# Shaping a minibinder for an archaeal ribonuclease P protein

The target was ribonuclease P protein component 2 from an uncultured archaeon: MKSTLAPNWRYVLARARLSPQLEENRFKSELMRALTWQIGVEGIQATQASLISYDAKTGAFVLRCLRGSERRLTASLALIARLGDLPAHLESERISGTVAGLKRKTSKSPA

The starting design was a 64-residue minibinder: NEEEEEGGKTKEELEEEEEREAREMNSMASSVKRLALMARQTGSPEDMRMYMSLLRAFKKKFLQ

Structure prediction before any mutation:
Amino acid sequence: MKSTLAPNWRYVLARARLSPQLEENRFKSELMRALTWQIGVEGIQATQASLISYDAKTGAFVLRCLRGSERRLTASLALIARLGDLPAHLESERISGTVAGLKRKTSKSPA
Amino acid sequence: NEEEEEGGKTKEELEEEEEREAREMNSMASSVKRLALMARQTGSPEDMRMYMSLLRAFKKKFLQ
């Protein structure tokens, strides 16, 4: 289905390295606070950045944003040095128009 | 590949470009954060100037 009326979402797969690992609620609030510090309330509105998922065991998380905003979002993530008072390293790994597309594009998935 | 050409680039080519850009961005951001940490630890005006210069270049390239 090709719909030009729906928002063109993009999904960013990223990894958070911090010690100790944060629980999901704390991670979400500190991440959104750090992003807002980086790009301002206007930046959050323009990107429509939001946390889709977070795996506390691996540090993997997924953000959603509007198409065209992904570079701004991934660059802001990369500059974050702390979540709250915890030193953190956040790096984007992959961007896709779908959550399914965030998996590495190899034959590994089907076999 | 899937051969859906849009704007003269294949899906595979677009994905490779995105991955390359992400690696470049993450590498430069790591350097920015390293300089930020160094400037904070030393308090040196020279280290602060290096940090700010690289941060400015990073923002211009990736954040506008």

The site combined a target helix, running from Arg71 to Leu79, with the loop after it and a strand from His89 to Ile95. From the binder's first helix, Met25, Ala29, Val32 and Lys33 lay along the target helix, while Glu21 paired with target Arg71 and Asn26 reached the strand. The binder's second helix contributed Leu55, Phe58, Phe62 and Leu63.

All structures and changes in binding were predicted, not measured. Each variant was built on the working design, the best one so far, and compared with it.

## 1. Positions 18 and 29

Under glutamate 18 to histidine and alanine 29 to arginine, predicted affinity moved sharply downward. Binder Glu18 had only grazed target Ile95, while Ala29 had rested on target Ala78. No reliable pose emerged. Arginine may have been too long for a spot suited to a methyl group, though the histidine could also have contributed.

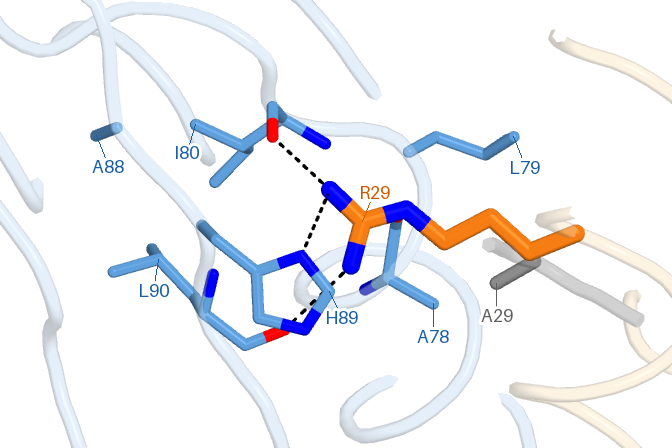
Alanine 29 to arginine near target Ala78 and Leu79, with the old side chain in gray, the new one in orange and target residues in blue. Only one of the repeated predictions is pictured each time, with dashes for its possible hydrogen bonds; a bond that most other predictions lack is treated as absent in the text.

## 2. Positions 18 and 19

With glutamate 18 to aspartate and glutamate 19 to alanine, affinity probably stayed level with the working design. The binder's glutamates had brushed target Ile95 and Arg94 respectively, and neither shorter replacement kept a steady contact. There was apparently little to lose, and the working design stood.

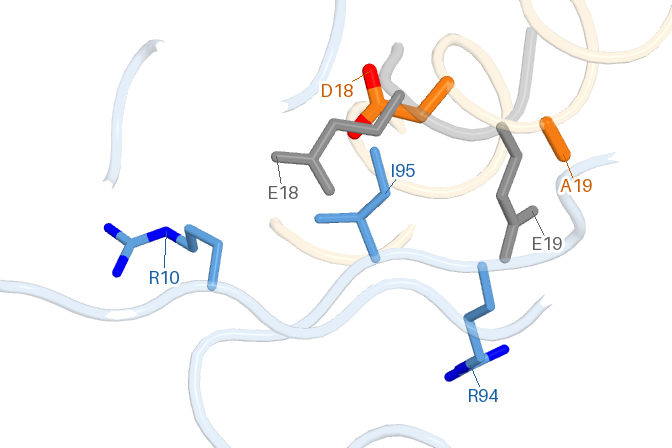
Glutamate 18 to aspartate and glutamate 19 to alanine, near target Arg94 and Ile95.

## 3. Positions 18 and 62

According to the structural model, glutamate 18 to tryptophan with phenylalanine 62 to lysine greatly decreased binding. No dependable pose remained. Binder Phe62 had lain against target Arg71, so lysine both removed a ring and brought like charges together. That is a plausible cause, but the bulky tryptophan near target Ile95 cannot be excluded.

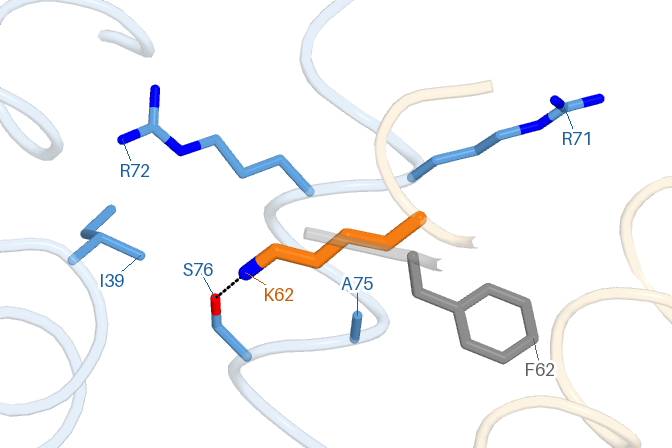
Phenylalanine 62 to lysine, near target Arg71, Arg72 and Ala75.

## 4. Positions 55 and 62

Under leucine 55 to isoleucine and phenylalanine 62 to valine, computed affinity fell steeply. The original binder residues had covered target Leu79 and Arg71 respectively, and the variant had no trustworthy pose. Both replacements branch close to the backbone, which suits helices less well, and valine has much less reach than phenylalanine. Either could have mattered.

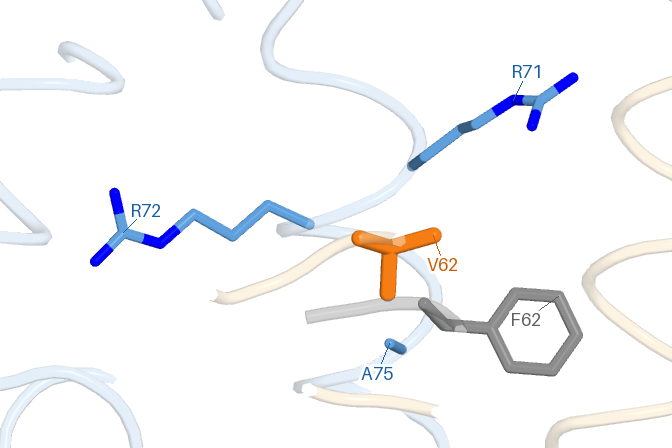
Phenylalanine 62 to valine, near target Arg71, Arg72 and Ala75.

## 5. Position 29

The alanine 29 to leucine variant's affinity probably sank far below the working design's. This substitution alone left the binder without a convincing pose. Ala29 had sat against target Ala78, and two facing alanines let helices approach closely. Leucine likely propped them apart, as arginine may have done earlier.

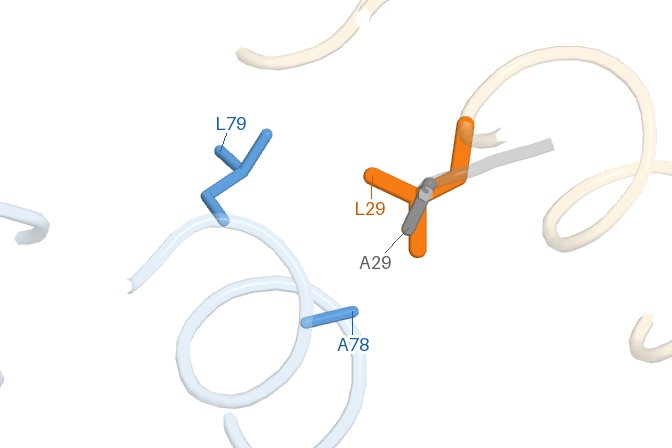
Alanine 29 to leucine, beside target Ala78 and Leu79.

## 6. Positions 58 and 61

In the structural model, phenylalanine 58 to tyrosine with lysine 61 to arginine increased binding. Binder Tyr58 kept the old ring's packing against target Ala75 and Leu79 and added a hydrogen bond to the Ala75 backbone. Lys61 had skimmed target Arg71, whereas Arg61 made no lasting contact. The tyrosine hydroxyl is the likelier explanation, although it was not tested alone. Both substitutions entered the working design.

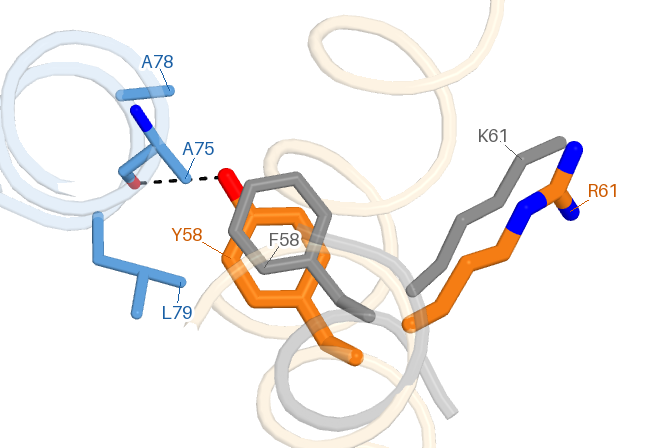
Phenylalanine 58 to tyrosine near target Ala75, Ala78 and Leu79, in the variant also carrying lysine 61 to arginine.

## 7. Position 58

Under tyrosine 58 to threonine, predicted affinity dropped a long way, and the binder could not be placed with confidence. Threonine has a hydroxyl too, but on a short side chain. It presumably could neither reach the backbone of target Ala75 nor replace the ring covering Ala75 and Leu79.

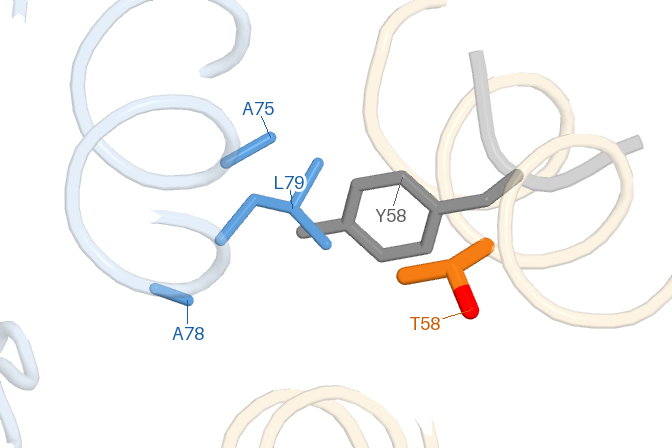
Tyrosine 58 to threonine, near target Ala75 and Leu79.

## 8. Position 62

The phenylalanine 62 to tryptophan variant's affinity probably rose above the working design's. By this stage, binder Phe62 only brushed target Arg71, Arg72 and Ala75, whereas Trp62 settled against Arg71. A broad, electron-rich indole is a good partner for arginine's long, positively charged side chain, which may explain the gain. Trp62 was carried forward.

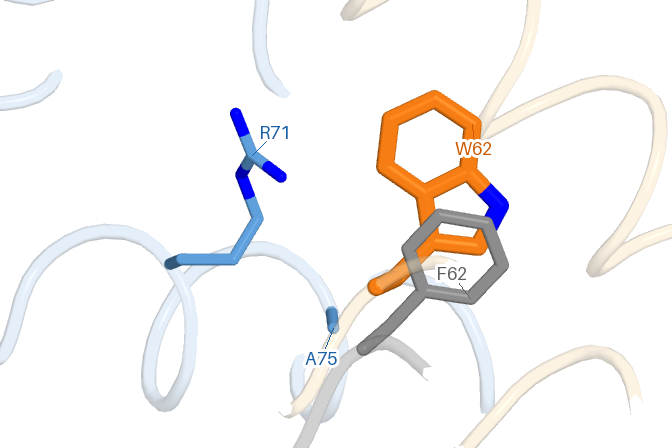
Phenylalanine 62 to tryptophan, beside target Arg71 and Ala75.

## 9. Positions 16 and 19

According to the model, glutamate 16 to phenylalanine with glutamate 19 to leucine left binding essentially unaffected. Binder position 16 made no steady contact before or after. Glu19 had by now formed salt bridges with target Arg94 and Arg104, and leucine lost them. Exposed charge pairs compete with water, so these may have been worth little. Neither substitution was kept.

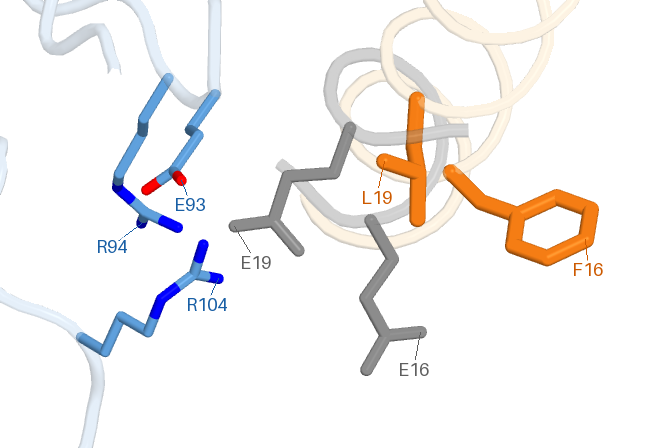
Glutamate 19 to leucine and glutamate 16 to phenylalanine, with target Glu93, Arg94 and Arg104.

## 10. Positions 19 and 33

Under glutamate 19 to arginine and lysine 33 to arginine, modelled affinity moved downward. Binder Lys33 had hydrogen-bonded to the backbone of target Ala78 and Ile80 while lying against Leu79 and Ala81. Arg33 kept the Ala78 bond and found another to target His89, but gave up the rest.

Arg19, meanwhile, lost the salt bridges and put a positive charge near target arginines. Since losing those bridges had just been tolerated, the poorer fit at 33 or the added repulsion seems more likely responsible.

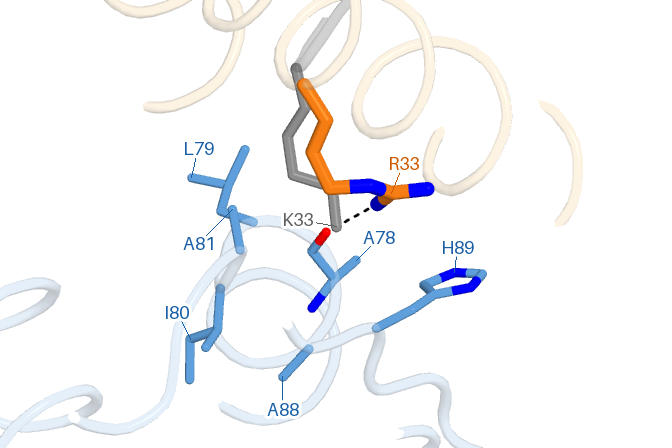
Lysine 33 to arginine, near target Ala78, Ile80, Ala81 and His89.

## 11. Position 33

The lysine 33 to tryptophan variant's affinity was predicted to sink well below the working design's. Binder Trp33 still leaned on target Ala81, but the backbone hydrogen bonds and the Leu79 contact vanished. Carbonyls at the end of a helix welcome a positively charged donor, and a rigid ring apparently could not stand in for lysine's flexible, charged tip.

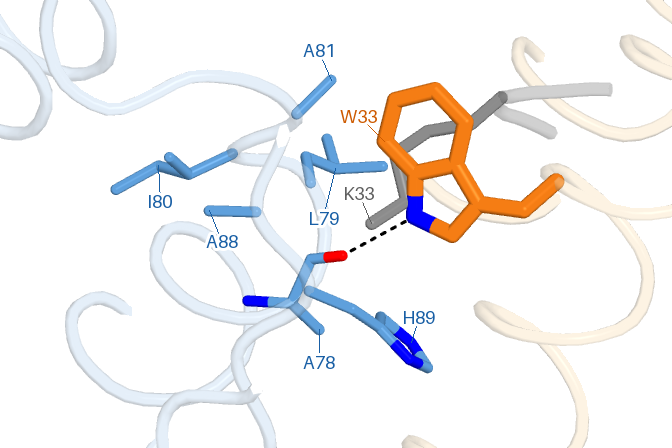
Lysine 33 to tryptophan, near target Ala78, Leu79, Ile80 and Ala81.

## 12. Position 58

In the model, tyrosine 58 to tryptophan decreased binding substantially. Binder Trp58 still covered target Ala75 and Leu79 but lacked the backbone hydrogen bond. Binder Lys33 also lost its bond to target Ile80 and its contact with Ala81, suggesting that the larger ring disturbed the fit nearby.

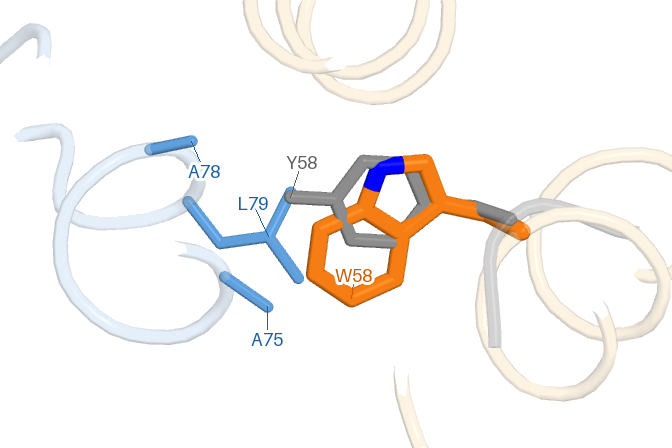
Tyrosine 58 to tryptophan, beside target Ala75 and Leu79.

## 13. Position 2

Under glutamate 2 to arginine, predicted affinity hardly moved. This position lay in a loop at the binder's N-terminus, and neither side chain engaged the target, which probably explains why reversing the charge mattered so little. Glu2 stayed.

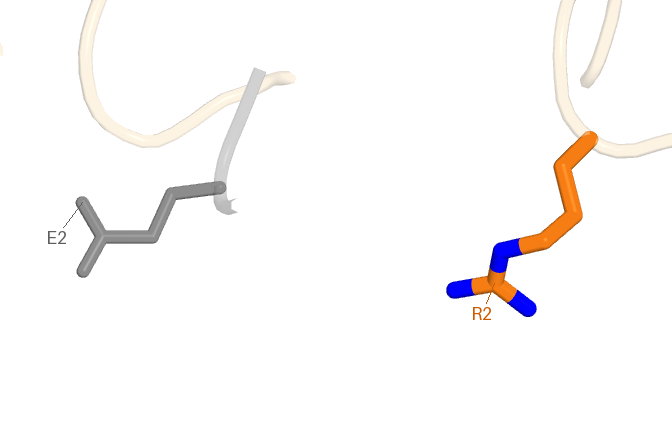
Glutamate 2 to arginine, with the old binder laid onto the new pose and no target residue close enough to draw.

## 14. Positions 26 and 29

With asparagine 26 to lysine and alanine 29 to threonine, affinity probably fell far below the working design's. Binder Asn26 had rested on target Glu91 and hydrogen-bonded to the Ser92 backbone, while Lys26 merely grazed Ser92. Thr29 still met target Ala78, but the pose shifted.

Binder Trp62 now touched target Ala75, and binder Leu63 gained contact with target Ile39 and a backbone hydrogen bond to Arg72. These evidently did not make up for the lost strand bond, possible crowding at 29, or both.

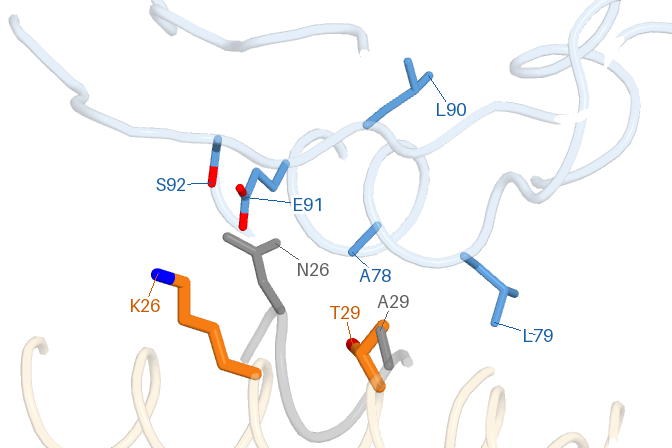
Asparagine 26 to lysine and alanine 29 to threonine, near target Ala78, Glu91 and Ser92.

## 15. Positions 32 and 61

According to the model, valine 32 to leucine with arginine 61 to glutamine weakened binding greatly. Binder position 32 sat against target Leu79 both before and after, and position 61 only skimmed target Arg71 in either form. The contacts do not explain the loss.

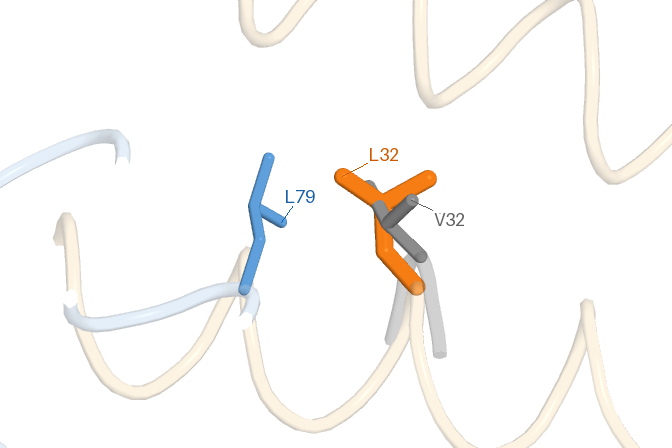
Valine 32 to leucine, beside target Leu79.

## 16. Positions 33 and 61

Under lysine 33 to phenylalanine and arginine 61 to proline, computed affinity plunged, and no credible pose was found. Phenylalanine cannot make binder Lys33's hydrogen bonds to the target backbone. Arg61 had little contact to lose, but proline could have disrupted the binder's second helix. Their effects could not be separated.

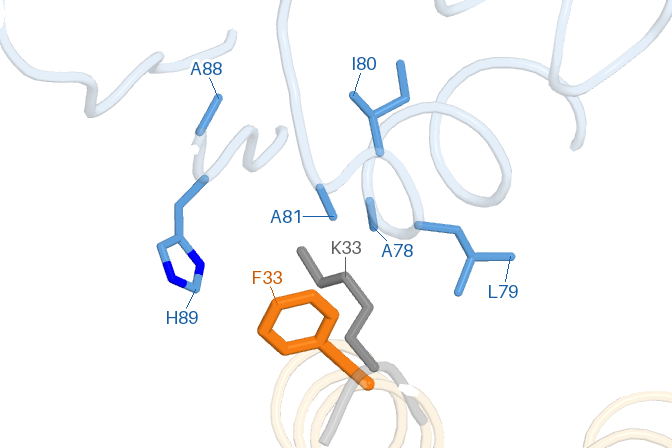
Lysine 33 to phenylalanine near target Ala78, Ile80 and Ala81, with the variant laid onto the earlier design's pose.

## 17. Positions 22 and 59

With alanine 22 to leucine and lysine 59 to glutamate, affinity probably rose far above the working design's. Binder Ala22 had scarcely reached target Ser92. Leu22 nestled against Thr74 on the target helix and Ser92, Glu93, Arg94 and Ile95 on the strand. Binder Glu15 also gained a salt bridge to target Arg104, and binder Glu18 closed onto Ile95.

Position 59 had no steady contact in either form. Filling the space between helix and strand is therefore the likelier cause, though the charge reversal may have helped. Both substitutions were kept.

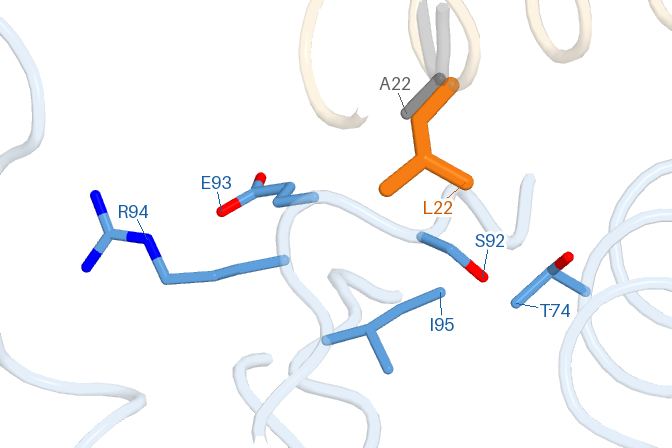
Alanine 22 to leucine, with target Thr74, Ser92, Glu93, Arg94 and Ile95.

## What this target wants from a binder

The best design overall was this one: NEEEEEGGKTKEELEEEEERELREMNSMASSVKRLALMARQTGSPEDMRMYMSLLRAYEKRWLQ

It differed from the start by Leu22, Tyr58, Glu59, Arg61 and Trp62. It had a confidently modelled interface and was predicted to bind far better.

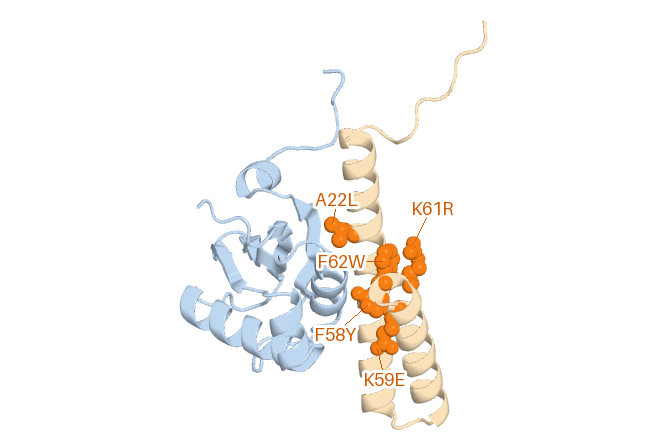
The whole final complex, with the target in pale blue, the binder in pale orange and side chains that differ from the start as orange spheres.

Along the binder's first helix, the predictions favored leucine at 22 between the target's helix and strand, a small alanine at 29 opposite target Ala78, and lysine at 33 to bond with the backbone where the target helix ends. Binder Asn26 and Val32 looked worth keeping, though each was changed only in a pair. Binder Glu21 and Met25 stayed at the interface, untested.

On the second helix, they favored tyrosine at 58, with its ring over target Ala75 and Leu79 and a hydrogen bond to the backbone, and tryptophan at 62 against target Arg71. Binder Leu63, also untested, covered target Arg72 and Ala75. At the rim, binder Glu12, Glu15 and Glu19 paired with target Lys108, Arg104 and Arg94, although Glu19 had seemed dispensable in earlier variants.

The predictions argued against extra bulk at 29, aromatic rings at 33, and threonine or tryptophan at 58. Less certainly, they also disfavored giving up the ring at 62, putting proline in the second helix, and pointing positive charges at the target's arginines.